User: What surface of the target does this minibinder cover? The target is cerato-platanin from Tuberaceae, possibly a single domain of it.

Target sequence: MYSPKTLLLAFAGLTTTATVLAEEVQSSAAYDHVYDIPELSTLDLACSNGAAGLSSTFGFDRISDLPGYPLVGAIEKVEGWGSLSCSRCYRVTNKQGGQTINIIAVDHADTGLVLSLSALDQLTGGQGKLLGRVDVKYEEVGGSECGL

Starting binder: QLSPEEEAELEALKAEFEKHMKKTKAKSARQGMIKFAKEHPDKATELINLALKKAGKLKKFKKKAEAFLKDPDKANNKLLRVVFRA

A model of the two together, with the target as the first chain:
């Protein structure tokens, strides 16, 4: 079923079908030092267990068990516990200079991403605390890009 | 080793736990089990005991399970890992 609500395209009778959006997501990234604590139990994260959980899928018991740690964070695509967006690899690009990192999604964020401070520092050339939050774009990439 | 009836009961309790986590918007497996134990102590007791029995660790974790059920805010990581892996 096609909706006239796409009329702003104006250029044809072509209606949107169920188009899978492939483009990068415009967002922001902040930090929380909790993700820099290597002993943090994965049981304390939204991505603790469940179908895509860190413990259930990979046997990771501590956040530092993750490959590429401390490149980890919370992301808005993880809506809560049990999210199928858990344990996914995201390429994150700082819009202010083009620095790029790959992070594993481990937790829920209400808005944007909340990275380890170490990850935000890599994304900002060591300015994570000073900047607090930066504009980013991100996209899901294959898990092998995060060492999964 | 669980009987077929005990396996079915464990699976039903796991389903109830998952439903409770979503209803209460629990942020993590630990927070969810703490909330579940506080709101539904009898179901949490049965879930934990069946999970420990399935893992062959009921005797080993008996005191830790009793301590958790008495004071859920003091959840033990080793206990909960065994429970969630069962």
């Amino acid at each position: 079923m096609y909706s006239p609500k796409t009329l702003l395209l104006a250029f044809a009778g072509l209606t949107t079908t169920a188009t899978v959006l492939a483009e990068e997501v415009q967002s922001s990234a902040a930090y929380d030092h909790v993700y820099d604590i290597p002993e943090l139990s994965t049981l304390d994260l939204a991505c603790s267990n469940g179908a895509a959980g860190l413990s259930s899928t990979f046997g990771f018991d501590r956040i530092s068990d993750l490959p590429g740690y401390p490149l980890v964070g919370a992301i808005e695509k993880v809506e809560g516990w049990g999210s199928l967006s858990c344990s996914r690899c995201y390429r994150v690009t700082n819009k202010q200079g083009g620095q790029t990192i790959n992070i594993i999604a481990v937790d829920h964020a209400d808005t944007g991403l909340v990275l380890s401070l170490s990850a935000l520092d890599q994304l900002t050339g060591g300015q994570g605390k000073l900047l607090g939050r930066v504009d980013v774009k991100y996209e899901e990439v294959g898990g092998s890009e995060c060492g999964l | 080793q669980l009987s077929p009836e005990e396996e079915a009961e464990l699976e039903a309790l796991k389903a109830e736990f998952e439903k409770h986590m979503k209803k209460t918007k629990a942020k993590s497996a630990r927070q969810g089990m703490i909330k579940f134990a506080k709101e539904h102590p009898d179901k949490a007791t049965e879930l934990i005991n069946l999970a420990l029995k399935k893992a062959g660790k009921l005797k080993k974790f008996k005191k830790k399970a009793e301590a958790f059920l008495k004071d859920p805010d003091k959840a033990n990581n080793k206990l909960l890992r065994v429970v969630f892996r069962a």

Reply: It covers a patch made mostly of loops, together with the helical residues Leu43 and Asp44. Binder residues 27 to 30, where a loop leads into helix 2, lie against the target's Leu43 to Ser48 stretch. The binder's helix 1 meets target Trp81, and its helix 5 reaches target Leu43 and Asp61. All structures and outcomes here are computed, with no experimental confirmation.

User: What happens to binding if we go with Ala29 to Met and Leu80 to Phe in the binder?

Reply: Predicted binding gets much weaker. Ala29 uses its backbone to hydrogen-bond with target Ser48 and the backbone of target Leu43, while Leu80 only grazes Leu43. The variant cannot be placed reliably, so its contacts are unknown, and neither edit can be blamed alone. The starting design remains the baseline.

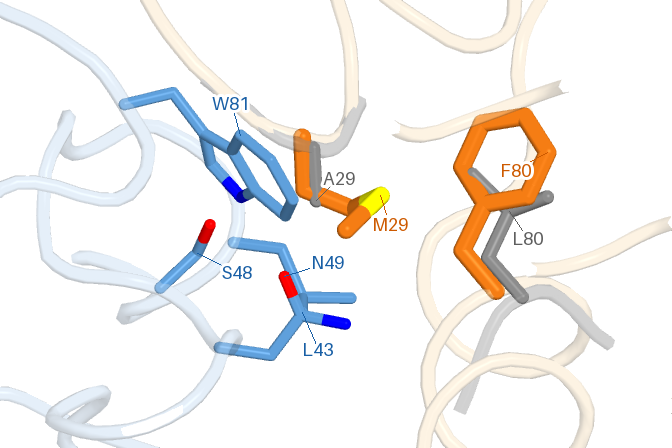
Ala29 to Met and Leu80 to Phe near target Leu43, Ser48, Asn49 and Trp81, with old side chains gray, new ones orange and target residues blue. Throughout, dashed lines are the polar contacts of just the one model drawn; the description keeps to bonds found in a majority of the models.

User: What do Met21 to Val and Ala26 to Val do to the strength of the complex?

Reply: They weaken it, in the prediction. Both valines rest against target Trp81, which Met21 already contacted and Ala26 only brushed. Binder Phe17 and Ala29 gain contact with that ring, but Glu18 loses it, and Ala29 loses its backbone bond to target Leu43. The new packing may come at that bond's expense.

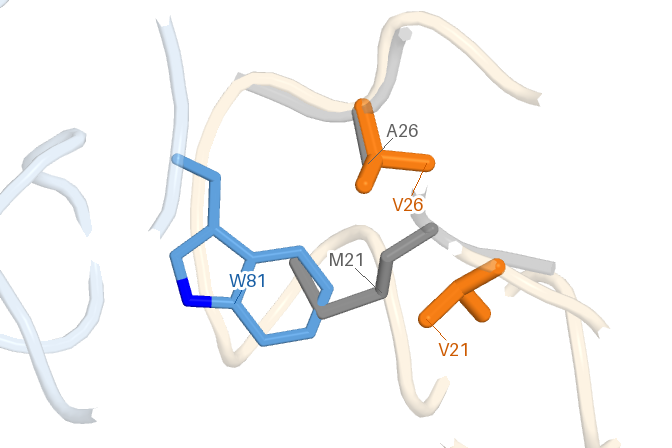
Met21 to Val and Ala26 to Val beside target Trp81.

User: Briefly: Ala29 to Tyr and binding?

Reply: It severely impairs predicted binding. No dependable arrangement of the complex emerges. Since the backbone at the start of helix 2 bonds directly to the target, there is probably too little room for a ring in place of alanine's methyl group.

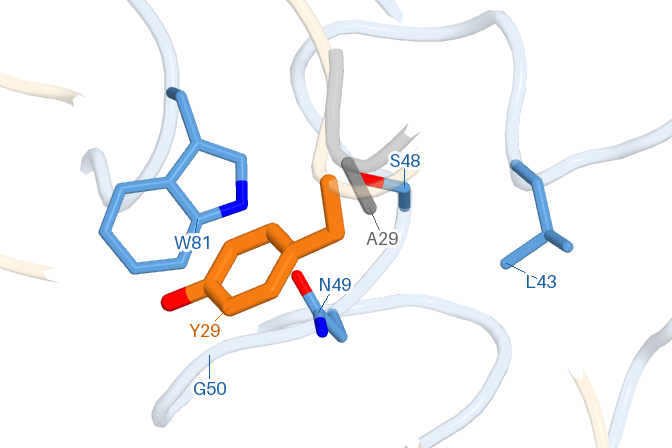
Ala29 to Tyr, overlaid on the earlier design's pose, near target Leu43, Ser48, Asn49 and Trp81.

User: Is binding better after Ser28 to Arg and Ala29 to Lys, or not?

Reply: Not. It's predicted to be far worse. Both original residues hydrogen-bond to the backbone of target Leu43, and with two long, positive side chains there, the binder's placement becomes uncertain. Crowding is a plausible cause.

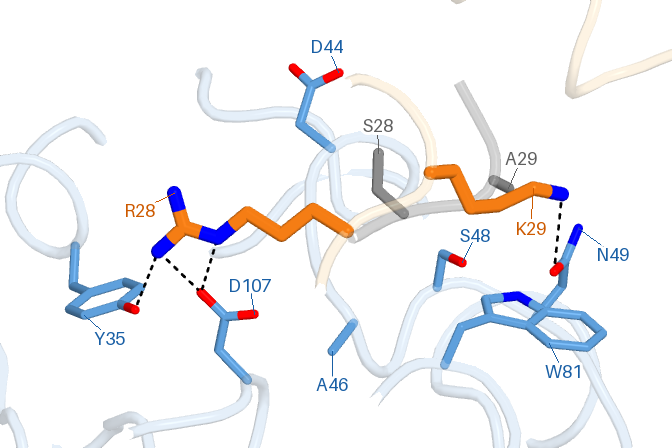
Ser28 to Arg and Ala29 to Lys among target residues including Asp44, Ala46, Ser48 and Trp81.

User: What happens if we go with Ser28 to Gly?

Reply: Predicted binding improves, and this becomes the baseline. Serine bonded to target Leu43 and lay against Asp44 and Leu45, whereas glycine only skims the surface. Binder Arg81 also gains contact with Leu43. The lost contacts don't explain a gain, but glycine's small size and backbone freedom may let the loop settle more comfortably.

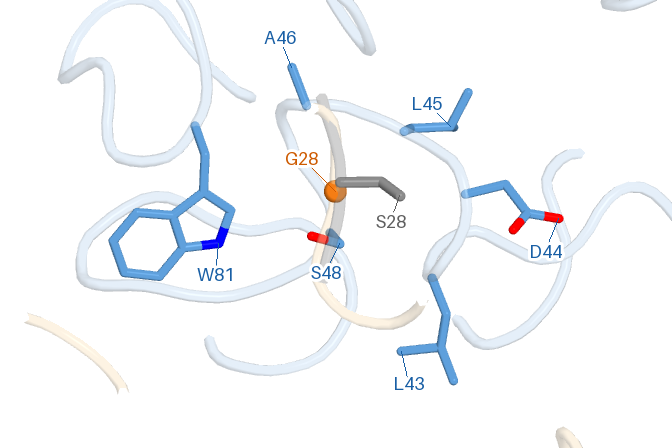
Ser28 to Gly beside target Leu43, Asp44, Leu45, Ala46, Ser48 and Trp81.

User: What do Glu18 to Gln and Ala29 to Ile do to the complex?

Reply: They greatly weaken it, as modelled. In the baseline, Glu18 leans on target Trp81 and Ala29 bonds to target Leu43 and Ser48, but the variant has no trustworthy placement. The branched isoleucine is a likely cause, though this round doesn't separate the edits.

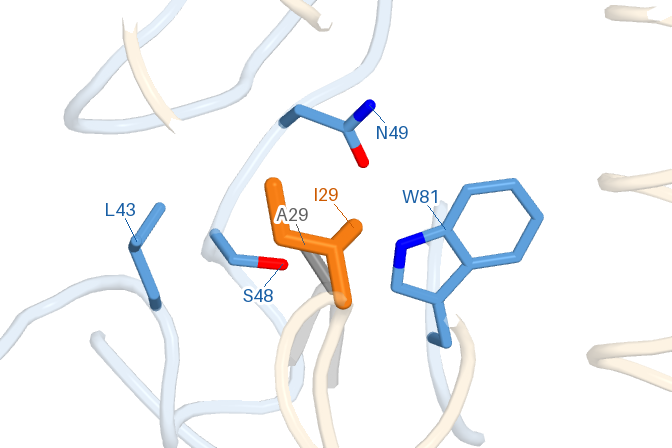
Ala29 to Ile near target Leu43, Ser48, Asn49 and Trp81.

User: Briefly: Glu18 to Asp with Ala26 to Ile, and binding?

Reply: The pair sharply impairs predicted binding. Asp18 still meets target Trp81, while Ile26 loses alanine's light touch on it. Binder Lys27 gains packing against target Ala46 and a salt bridge to target Asp107. These contacts don't account for so large a loss.

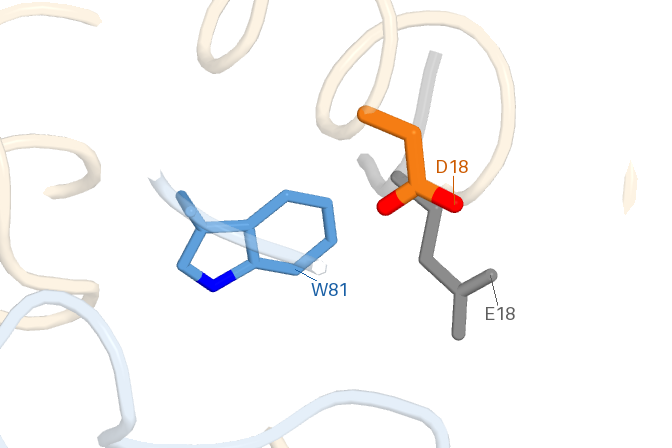
Glu18 to Asp beside target Trp81.

User: Is binding better after Glu18 to Tyr and Met21 to Tyr?

Reply: No, it's computed to be much worse. Both helix 1 positions contact target Trp81 before and after, so the contacts offer no clear reason. Aromatic rings often pair well with tryptophan, but these two may be hard to accommodate together.

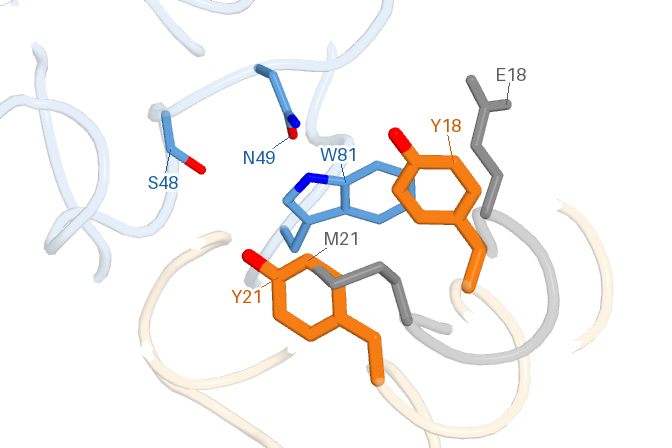
Glu18 to Tyr and Met21 to Tyr near target Ser48, Asn49 and Trp81.

User: What happens to binding with Arg30 to Val?

Reply: It's predicted to get weaker. Valine keeps both the backbone bond and the packing with target Leu43, but loses the salt bridge to target Asp44. As this edit comes alone, it suggests that a positive charge at this helix 2 position is useful.

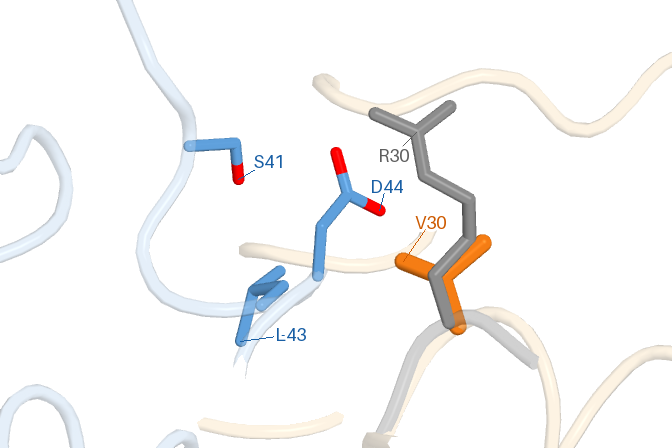
Arg30 to Val near target Ser41, Leu43 and Asp44.

User: What do Lys27 to Arg and Phe84 to Met do to the strength of the complex?

Reply: They lower its predicted strength. Arg27 preserves the backbone bond to target Ala46, which needs no particular side chain. Met84 gives up phenylalanine's contact with target Leu43 and only brushes target Asn49, and binder Arg81 also leaves Leu43. Poorer cover of that leucine may be the cost, though either edit could contribute.

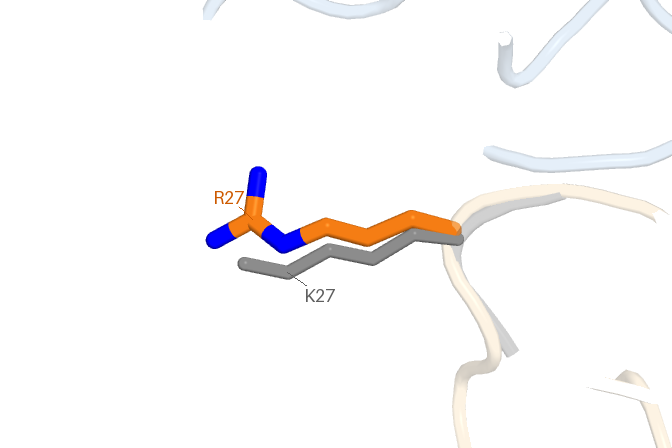
Lys27 to Arg, with no target residue near enough to draw.

User: Briefly: Gly28 to Leu with Ala29 to Asn?

Reply: They badly impair modelled binding. Gly28 sits lightly against the target, beside the backbone bonds of Ala29. Enlarging both leaves no credible bound arrangement, which fits a shortage of space at this junction.

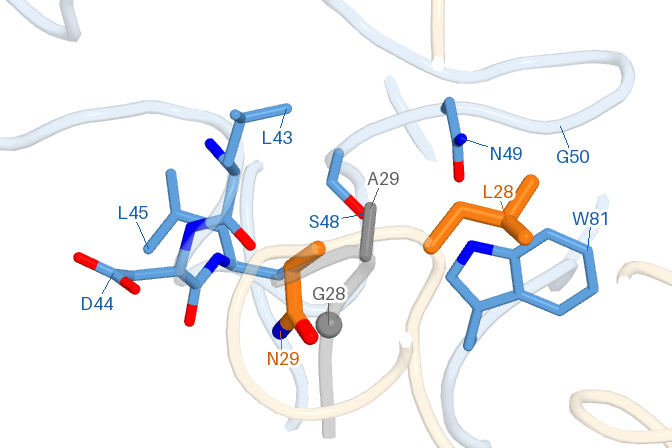
Gly28 to Leu and Ala29 to Asn, overlaid on the earlier design's pose, near target Leu43, Asp44, Ser48 and Trp81.

User: Is binding better after Gly28 to Leu and Phe84 to Arg, or not?

Reply: Not. The prediction is far worse, and too uncertain to show new contacts. Leucine may crowd the loop where glycine skimmed the target, and charged arginine may be a poor substitute for a hydrophobic ring on target Leu43.

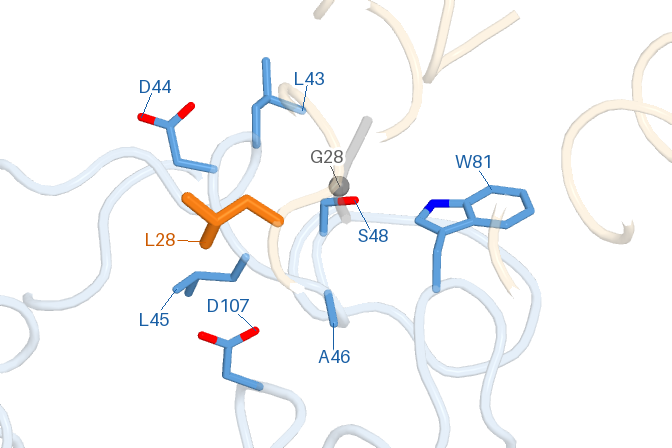
Gly28 to Leu among target residues including Leu43, Leu45, Ala46 and Trp81.

User: What happens if we go with Lys22 to Phe and Arg81 to Thr?

Reply: Predicted binding improves, and both edits join the baseline. On helix 1, Lys22 hardly reached target Trp81, whereas Phe22 lies against it, giving the indole ring a nonpolar partner. On helix 5, Thr81 stays by target Asp61 but loses arginine's packing against Leu43. The aromatic contact is an appealing explanation, but neither edit is tested alone.

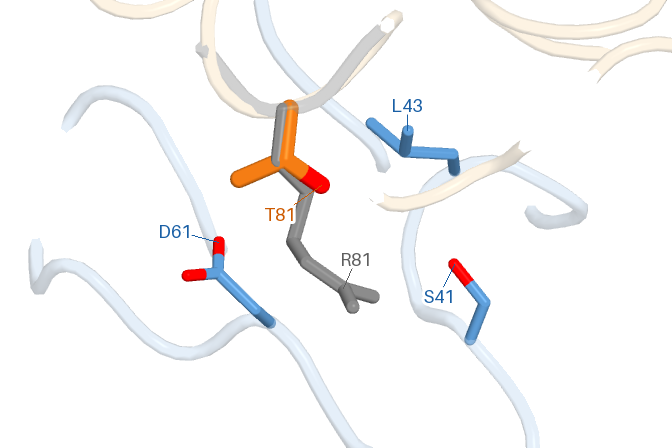
Arg81 to Thr near target Ser41, Leu43 and Asp61.

User: What do Arg30 to Lys and Leu47 to Tyr do to the complex?

Reply: They strengthen it in the prediction, and both are carried forward. Lys30 retains arginine's contacts with target Leu43 and its salt bridge to Asp44, and adds packing against that aspartate. Binder position 47, in helix 3, makes no consistent target contact either way. Lysine may fit better, though an indirect effect of the tyrosine is also possible.

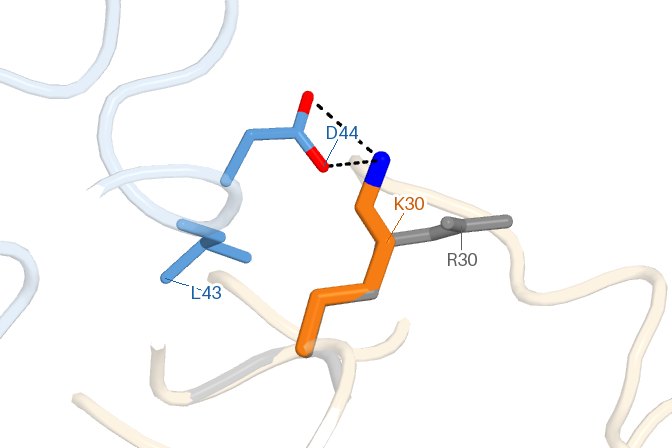
Arg30 to Lys beside target Leu43 and Asp44.

User: Briefly: Gly28 to Ser with Ala29 to Glu, and binding?

Reply: Expected binding drops steeply. The baseline's backbone bonds to target Leu43 and Ser48 give way to an unresolved placement. Serine undoes an earlier favorable edit, and glutamate probably forces both bulk and charge into a tight spot.

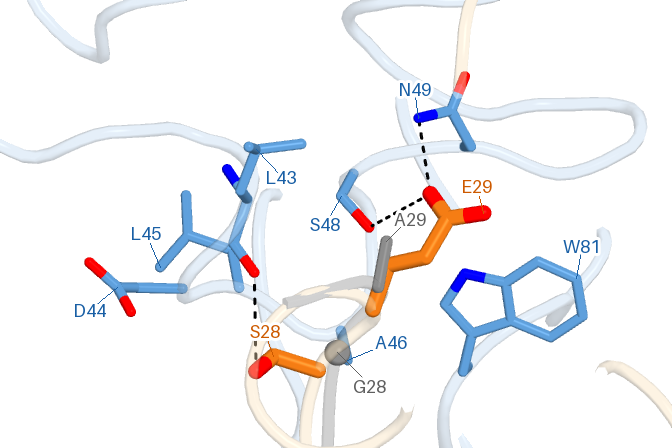
Gly28 to Ser and Ala29 to Glu among target residues including Leu43, Asp44, Ser48 and Asn49.

User: Is binding better after Asn77 to Arg and Thr81 to Arg?

Reply: No, it's predicted to be worse. Both original helix 5 residues touch the target only lightly in this baseline. Arg77 now presses against target Ser41 and Arg81 against target Asp61, but Arg77 also comes close to target Arg62. Repulsion between those positive charges may outweigh the added contact, and restoring Arg81 may cost something too.

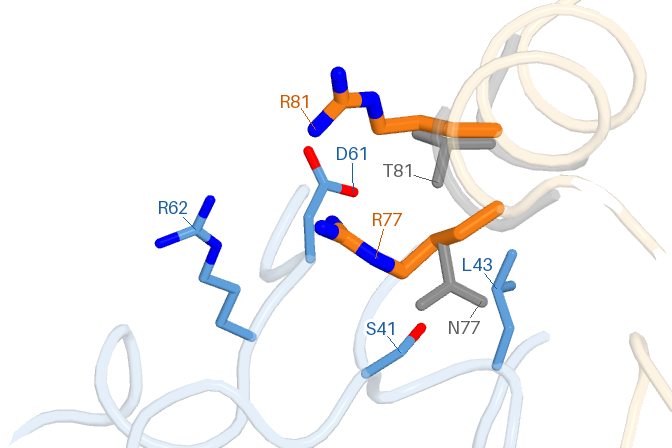
Asn77 to Arg and Thr81 to Arg near target Ser41, Leu43, Asp61 and Arg62.

User: What happens to binding with Ala29 to Leu?

Reply: It gets much weaker, as modelled. Leucine keeps the backbone bond to target Leu43 and nestles against target Leu43, Ser48, Asn49 and Trp81, yet the hydrogen bond to Ser48 disappears. The extra packing apparently cannot replace the close backbone approach that alanine allows.

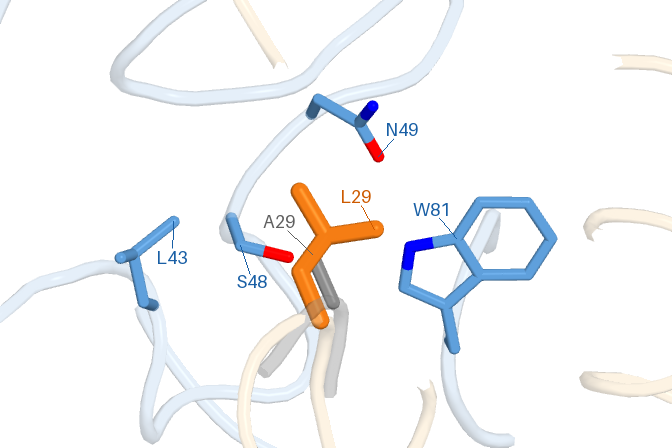
Ala29 to Leu near target Leu43, Ser48, Asn49 and Trp81.

User: What do Lys30 to His and Phe84 to Gln do to the strength of the complex?

Reply: They're predicted to weaken it greatly. His30 holds on to target Leu43, but this mostly neutral residue offers Asp44 a hydrogen bond in place of a salt bridge. Gln84 trades packing against Leu43 for a hydrogen bond to target Asn49. Both exchanges plausibly hurt, in unknown proportions.

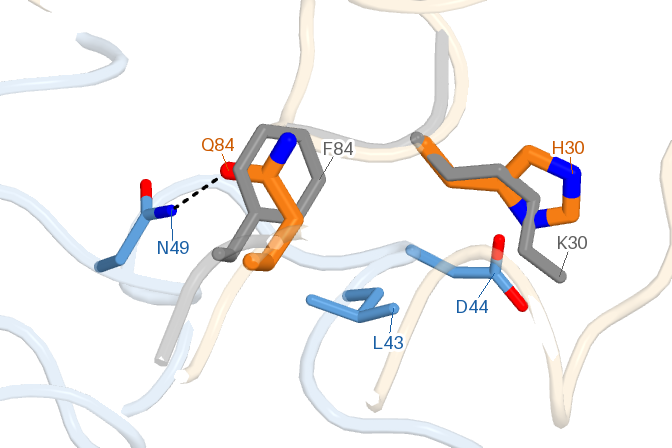
Lys30 to His and Phe84 to Gln near target Leu43, Asp44 and Asn49.

User: Briefly: Phe84 to Glu and binding?

Reply: It strongly impairs predicted binding. Glutamate hydrogen-bonds to target Ser55, but abandons Leu43 and brings a negative charge near target Asp61. This round isolates position 84, where lost hydrophobic contact and charge repulsion probably act together.

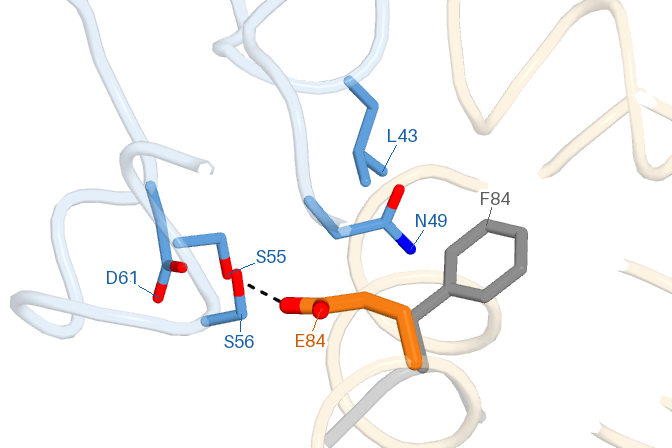
Phe84 to Glu among target residues including Leu43, Asn49, Ser55 and Asp61.

User: Which design comes out best overall?

Reply: The one carrying Lys22 to Phe, Ser28 to Gly, Arg30 to Lys, Leu47 to Tyr and Arg81 to Thr. Its predicted binding is far better than the starting design's, and its interface is modelled with confidence.

Final binder: QLSPEEEAELEALKAEFEKHMFKTKAKGAKQGMIKFAKEHPDKATEYINLALKKAGKLKKFKKKAEAFLKDPDKANNKLLTVVFRA

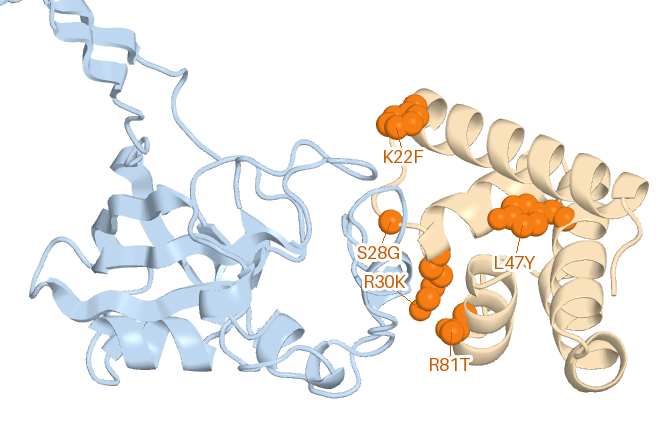
The whole final complex, with the target pale blue, the binder pale orange and side chains that differ from the start as orange spheres.

User: So what does this target want from a binder?

Reply: The predictions favor a close backbone fit, with binder Lys27 bonding to target Ala46, and binder positions 29 and 30 to target Leu43. That fit seems to need small residues: glycine at 28 and alanine at 29. Every variant with a larger residue at 29 fares far worse. At 30, they favor a positive side chain facing target Asp44, with lysine in the best design.

Around that core, they favor binder Phe84 against target Leu43, and binder Glu18, Met21 and Phe22 around target Trp81, although the helix 1 evidence comes only from paired edits. Binder Arg85 forms a salt bridge with target Asp61 and bonds to the backbone of target Gly59, but is never varied.

On the binder, the predictions argue against bulk at 28 or 29, loss of charge at 30, and polar or charged replacements at 84. More tentatively, they disfavor branched residues at 26, tyrosines at both 18 and 21, and a positive charge at 77 beside target Arg62.